# Reshaping a minibinder for an LprI-like domain

Our target is a lysozyme inhibitor LprI-like N-terminal domain-containing protein from an unclassified Mesorhizobium.

Target sequence: MRLLFVSASLAVMAAASTAQAQECDRNDDSQQMMNICAGEDYQAADAKLNQAYKDLIGRNDDKGRKLLQVAQRAWIAFRDTECAYTTTDSEGGSIHPMEVSQCLTELTDQRIKQLTAGANCREGDASCASPDEDGDLNNELQ

Starting minibinder: DDDSDEEILKKFEKYQKFLEDLLKEIKKKGGSEKLLERVEEVLENLKEMKKRFKKRPYTRLQKRIIRKIQASLKQRGQRILRKFKKE

The two are predicted to dock like this:
Amino acid sequence: MRLLFVSASLAVMAAASTAQAQECDRNDDSQQMMNICAGEDYQAADAKLNQAYKDLIGRNDDKGRKLLQVAQRAWIAFRDTECAYTTTDSEGGSIHPMEVSQCLTELTDQRIKQLTAGANCREGDASCASPDEDGDLNNELQ
Amino acid sequence: DDDSDEEILKKFEKYQKFLEDLLKEIKKKGGSEKLLERVEEVLENLKEMKKRFKKRPYTRLQKRIIRKIQASLKQRGQRILRKFKKE
């Protein structure tokens, strides 16, 4: 009576065996695997956004942090509802999860640029590229 | 970042022809049922996307997503072709 007691963690092991997620295999040609890989691409973009957001929050005072938090929550709501709308036509199709993940990734990549643009986008450059090295301004004045 | 309807339609036609030719070749040479099923799935998804694209105007964001998916389905077809050549 009871072996069961220490083995009461059995439920934990059973949950672990059923929770094993399939990893992205980019050589697998099934649509199901392409959906999984697009989901991983989104998770990577989301992680980069979270880092960009953390960095920007840290550069703000209390008022700026609160305003940015409200803006970010509104942006998340926009991202989710916009991608639900833009992928409506593929609902029920095998490709739909991939379309959703790629939409989320695209908007997330755009948001990363917005949250980092103040550090790097200065001169009205439409591409919003990072400033190049300054170079030697004394040479330019000759 | 060219999202013109003409360019998107050209890619649908180009990739559909590639996949249709691949399907014919696999059938002709007796390729595995797995490869046939994969090509048929890609071709079906591509043709459905093209049908949707021609039905109504899409936003710039929708077009950007379509171009990404076109590229992904083309690359999938290319992987299937490589596997077929090794059979």

Every structure and binding effect we discuss comes from computation rather than measurement.

## 1. E41Y

Where E41Y is made, the binder's predicted affinity drops sharply. In the starting design, our first parent, E41 sits on helix 2 and hydrogen-bonds to the backbone of the target's Q31. Tyrosine replaces a carboxylate with a bulky, neutral ring, which may suit that spot poorly. The variant cannot be placed reliably on the target, so we have no new contacts to inspect. We keep the parent.

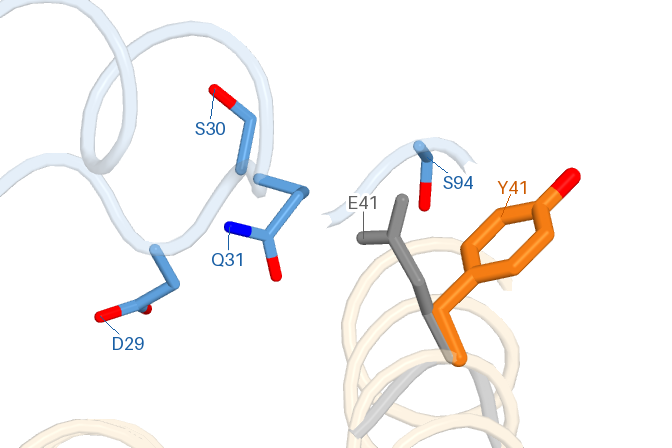
E41Y, laid onto the earlier design's pose, with the old side chain gray, the new one orange, and the target's D29, S30, Q31 and S94 blue. Each close-up shows one of several predicted models, with close polar atoms joined by dashes; the text counts only contacts that most of the models share.

## 2. R38M

Variant R38M behaves in the model as a compromised binder. R38, also on helix 2, lies against D29 and S30 in a target loop. Methionine retains much of the length but offers no charge or good hydrogen bonding, perhaps a poor match for such a polar surface. Its binding position is uncertain, and the arginine stays.

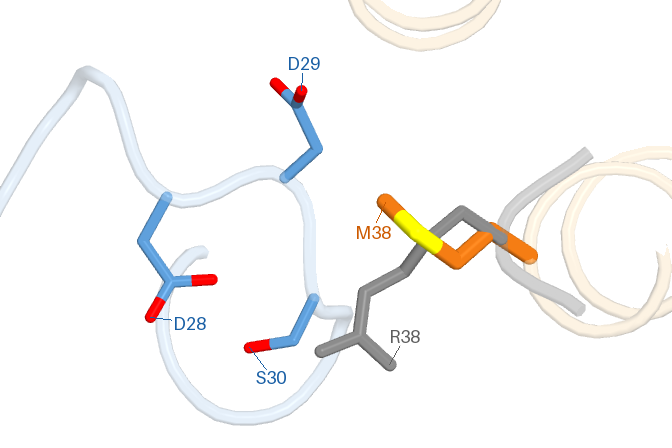
R38M beside the target's D28, D29 and S30.

## 3. I65V

Predicted binding by the I65V variant resembles that of the parent. On the binder's helix 3, isoleucine and valine both touch the target's C103, so a slightly smaller branched hydrocarbon seems sufficient.

Elsewhere, the binder's R52 gains a hydrogen bond to the target's D89 backbone, its L61 reaches T86, and its S72 reaches M98, while its E41 loses the bond to Q31. With no net gain, we stay with isoleucine.

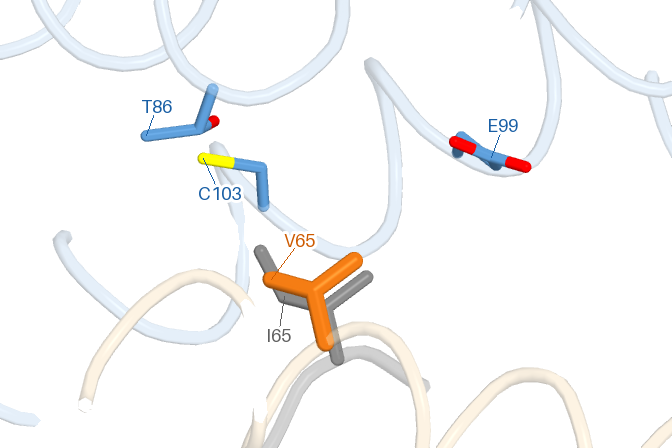
I65V with the target's T86, E99 and C103.

## 4. N45L/I69N/L73P

A quick look at N45L/I69N/L73P suggests, computationally, severe harm to binding. In the parent, N45 on helix 2 hydrogen-bonds to the target's Q31 and touches its I95. On helix 3, I69 rests against the target's M98, E99 and Q102, and L73 against I95.

Leucine cannot make that hydrogen bond, asparagine brings polarity to a partly greasy patch, and proline tends to break helices. No dependable complex emerges, and this step cannot apportion the blame. We discard all three changes.

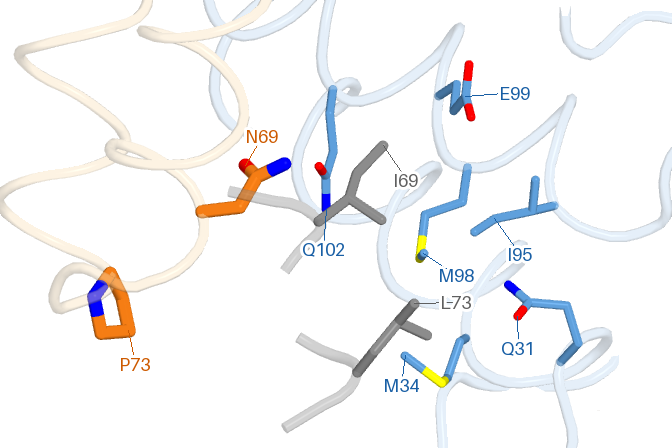
I69N and L73P, laid onto the earlier design's pose, with the target's Q31, M34, I95, M98, E99 and Q102.

## 5. S72N

The S72N variant, set against the parent, is predicted to bind much more strongly. Serine on helix 3 only grazes the target's M34 and Q102, whereas the longer asparagine settles against M98. It plausibly fills space that serine leaves open.

Some contacts fade: the binder's L73 leaves the target's I95, its R76 leaves S30, and its K83 no longer leans on D29. The contacts thus only partly explain so large a gain. This is our new parent.

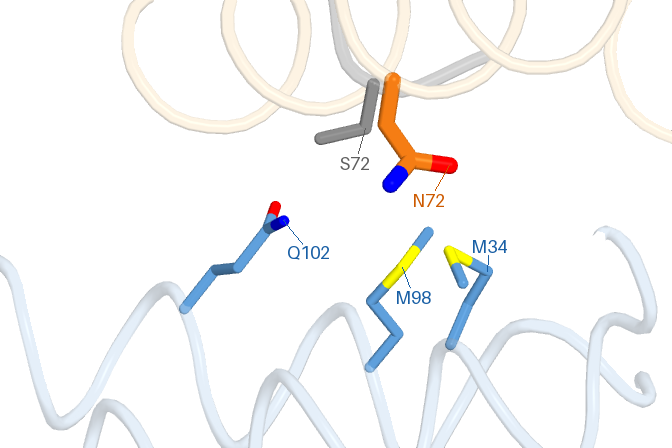
S72N with the target's M34, M98 and Q102.

## 6. E41Q

With E41Q, the computed affinity falls steeply. Yet glutamine, like glutamate, touches the target's Q31 and hydrogen-bonds to its backbone, and the binder's L61 even gains contact with the target's T86.

The contacts don't explain this result. Both glutamine and tyrosine remove the negative charge, so we might infer that the carboxylate itself matters. E41 stays.

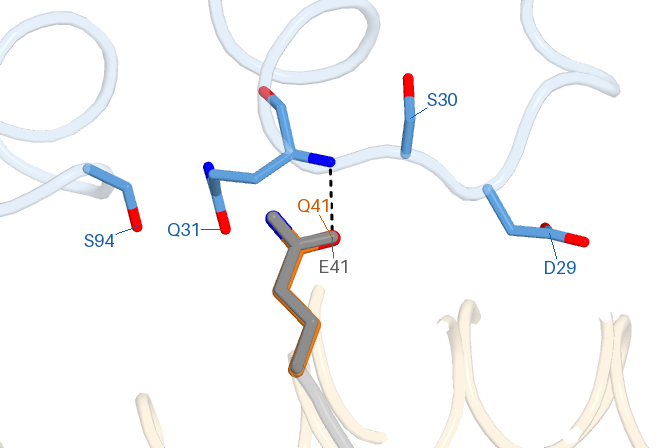
E41Q near the target's D29, S30, Q31 and S94.

## 7. K51E

Variant K51E comes out of the calculation as a binder equivalent to the parent. Neither side chain at this helix 2 position has a lasting contact with the target, which probably explains why reversing the charge is tolerated. The binder's R64 lies less snugly against the target's E106, at no evident cost. We leave this change behind.

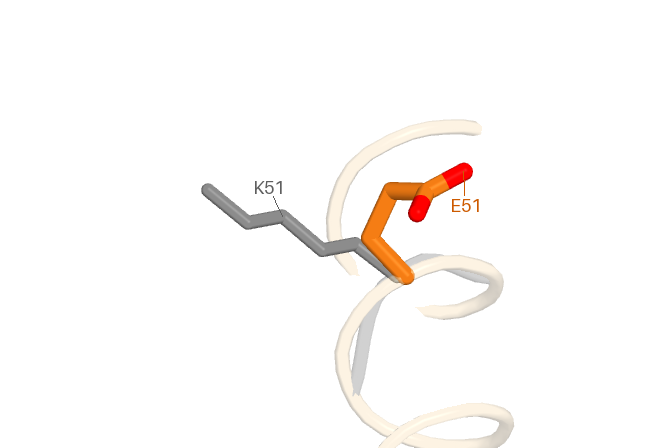
K51E, with no target residue close enough to draw.

## 8. R76M

Modelled binding by the R76M variant trails far behind the parent's. From helix 3, R76 hydrogen-bonds to the target's D29 backbone and to Q31, while lying along Q31 and M34. Methionine touches S30 and M34 but makes neither bond.

The binder's N72 also loses the target's M98, and a salt bridge gained between the binder's R38 and the target's D28 does not compensate. This site appears to need arginine's hydrogen-bonding tip as well as its long stem, so we retain it.

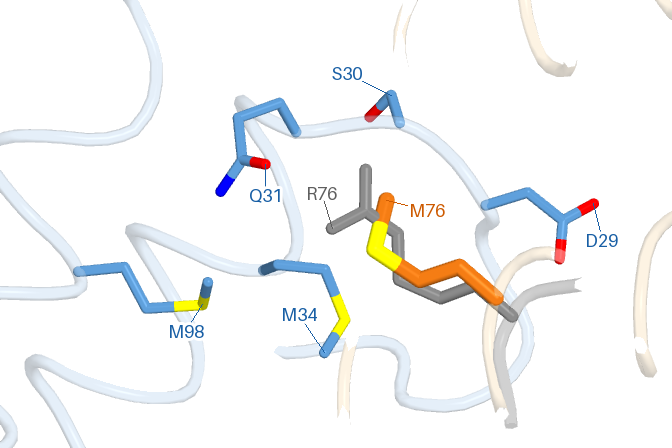
R76M among the target's D29, S30, Q31, M34 and M98.

## 9. R56I

At a glance, R56I is expected to hurt binding badly. R56 sits in the loop between the binder's helices 2 and 3, where it forms a salt bridge with the target's D89. Isoleucine has neither the reach nor the charge for that. The variant finds no convincing placement, suggesting that the bridge helps anchor this end of the binder. The parent stands.

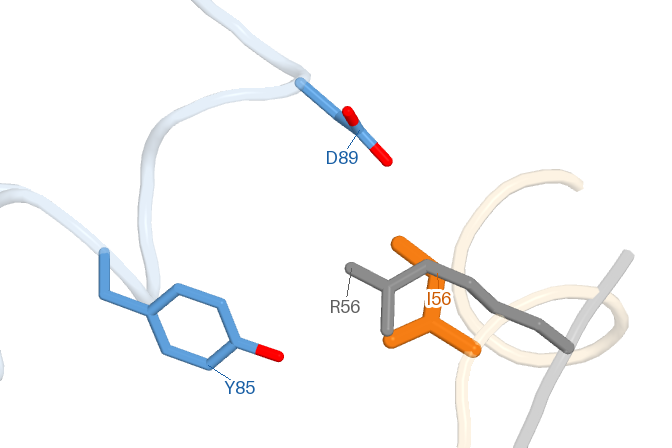
R56I beside the target's Y85 and D89.

## 10. R38L/R64Q

Compared with the parent, the R38L/R64Q variant is a far weaker binder in the prediction. Leucine at 38 still lies against the target's D29 and S30, as arginine does. On helix 3, however, R64 both touches the target's E106 and forms a salt bridge with it, while glutamine merely brushes E106 and Q110.

The missing bridge is a tempting explanation, but methionine at 38 was unfavorable alone, so leucine could contribute too. We take neither change.

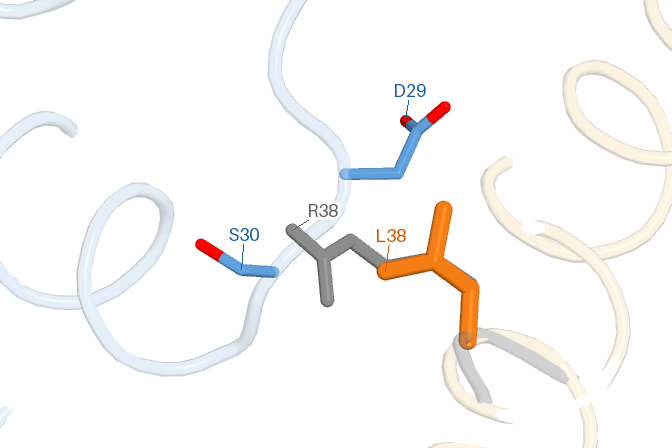
R38L with the target's D29 and S30, the old binder laid onto the new pose.

## 11. A71E/L73F

Where A71E/L73F is introduced, the predicted affinity climbs. Both changes lie on helix 3. Position 71 has no persistent target contact before or after. At 73, leucine has been out of touch since step 5, and the larger phenylalanine reaches the target's I95, a natural hydrophobic partner.

The binder's L61 also picks up the target's T86 and its R79 leans on D29, while its N45 lets go of I95. The ring offers a plausible explanation, though neither change is tested alone. Both enter the new parent.

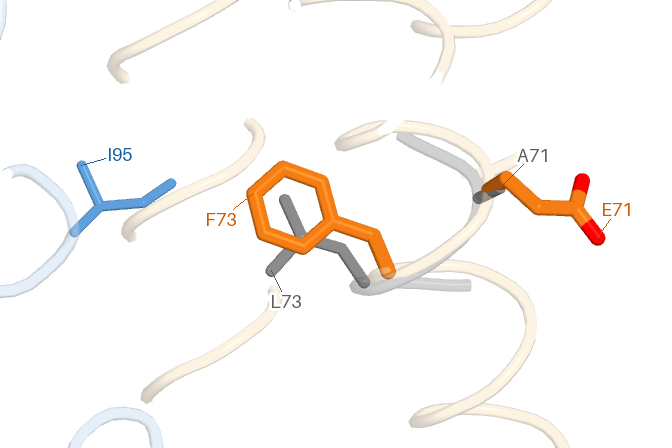
L73F and A71E, with the target's I95.

## 12. R64K

Variant R64K is modelled as binding about as well as the parent. Lysine preserves the salt bridge to the target's E106 and also nestles against that residue, while the binder's L61 loses the target's T86. Either positively charged side chain appears to serve here. With nothing gained, the parent keeps its arginine.

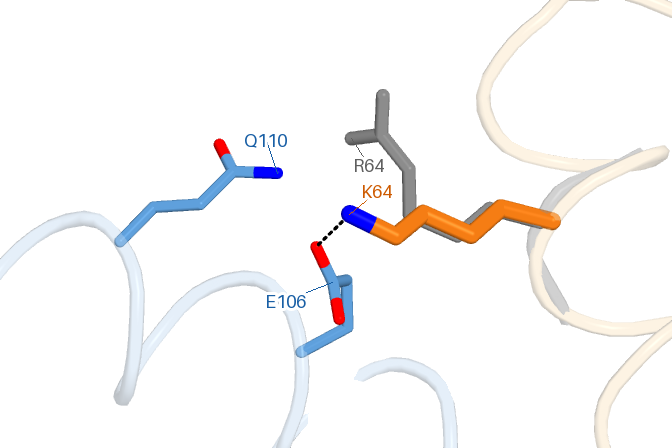
R64K facing the target's E106 and Q110.

## 13. D1N/L9M/R64K

Computed binding by the D1N/L9M/R64K variant is close to the parent's. Position 1 at the binder's tip and position 9 on helix 1 make no steady target contact in either form. K64 again bridges to and touches the target's E106.

The binder's I69 gains the target's I95, and its L61 loses T86. Given step 12, the two additional changes seem to matter little. None is adopted here.

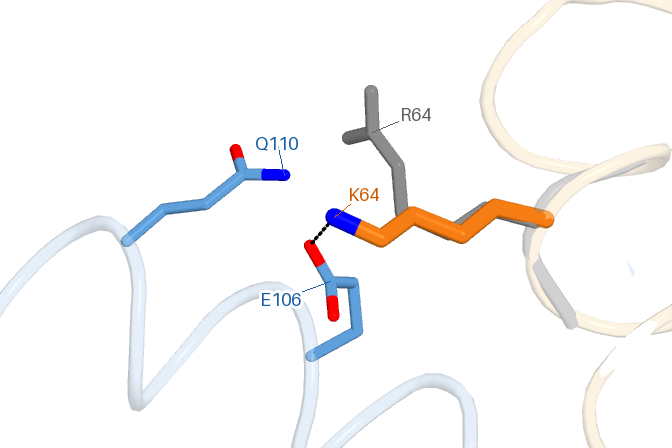
R64K with the target's E106 and Q110.

## 14. R38N/N45L/R64K

Our quick read on R38N/N45L/R64K is that it helps predicted binding. In the current parent, R38 forms a salt bridge with the target's D28 and touches D29 and S30; asparagine keeps only the D29 contact. Leucine at 45 trades a hydrogen bond to the target's Q31 for close packing against it. K64 holds the E106 bridge and adds contact there, and the binder's I65 gains the target's Q102.

R64K alone was neutral, which points toward 38, 45 or the combination. Perhaps asparagine suits the polar loop better than methionine or leucine, or perhaps L45 fits Q31 more snugly. We cannot separate these possibilities, and all three changes go into the new parent.

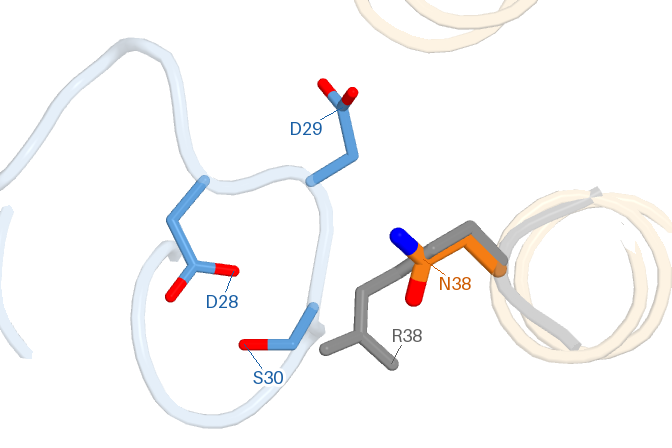
R38N beside the target's D28, D29 and S30.

## 15. L9M/K28E/E44S

The L9M/K28E/E44S variant, set against the parent, is predicted to be an equivalent binder. The binder's positions 9 and 28 lie on helix 1 and 44 on helix 2, and none engages the target consistently before or after. Its I65 slips away from the target's Q102 without an apparent penalty. We keep the parent.

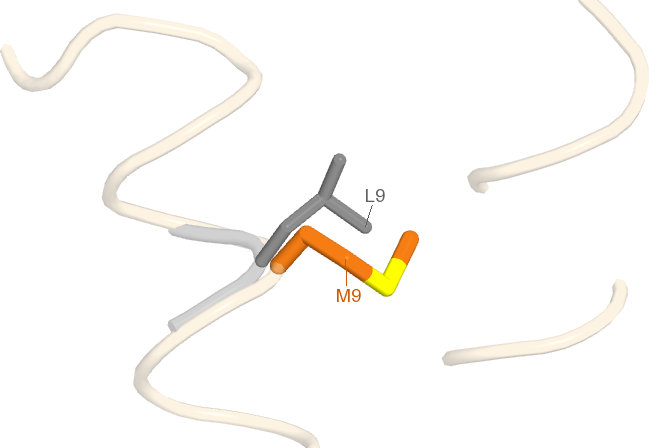
L9M, with no target residue near enough to draw.

## 16. L45H/L61Q/F73N

Where L45H/L61Q/F73N is made, the modelled affinity plunges. In the parent, L45 meets the target's Q31, F73 meets I95, and L61 on helix 3 sits among E82, T86, E106 and L107.

Each change replaces a hydrophobic side chain with a more polar one, and the resulting complex is too uncertain to read. Lost hydrophobic contact is a reasonable inference, although we cannot single out a position. We carry none forward.

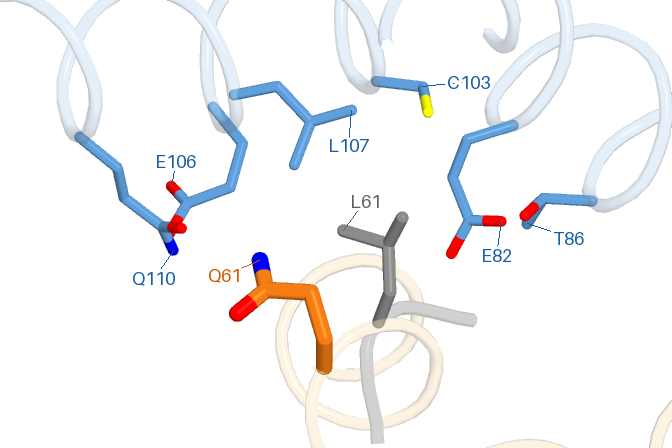
L61Q among the target's E82, T86, C103, E106, L107 and Q110.

## What this target wants

The best design overall comes from step 14 and carries R38N/N45L/R64K/A71E/S72N/L73F. It has a confidently modelled interface and is predicted to bind far better than the start.

Final sequence: DDDSDEEILKKFEKYQKFLEDLLKEIKKKGGSEKLLENVEEVLELLKEMKKRFKKRPYTRLQKKIIRKIQENFKQRGQRILRKFKKE

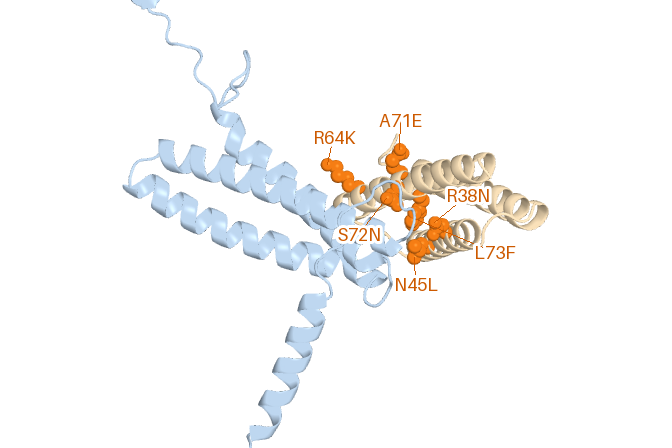
The whole final complex, with the target pale blue, the binder pale orange, and side chains that differ from the start as orange spheres.

So what do the predictions favor? First, positive side chains facing the target's acids: the binder's R56 at D89, and arginine or lysine at 64 for E106. The binder's K68 also pairs with E106, and its R79 and K83 with D29, though we never vary those.

Second, they favor specific polar groups around the target's D29 and Q31, namely the binder's R76 and E41. Even glutamine is a poor substitute at 41. Asparagine at 38 and leucine at 45 are supported only as part of a combination.

Third, they favor close packing along helix 3: the binder's L61 by the target's L107, isoleucine or valine at 65 by C103, and I69 and F73 by I95. Asparagine at 72, against the target's M98, gives the clearest predicted gain from a single change.

The predictions argue against hydrophobic replacements at the binder's 38, 56 and 76, against removing the charge at 41, and, less certainly, against neutralizing 64, making the hydrophobic face polar or putting proline in helix 3. Changes away from the interface mostly leave predicted binding where it was.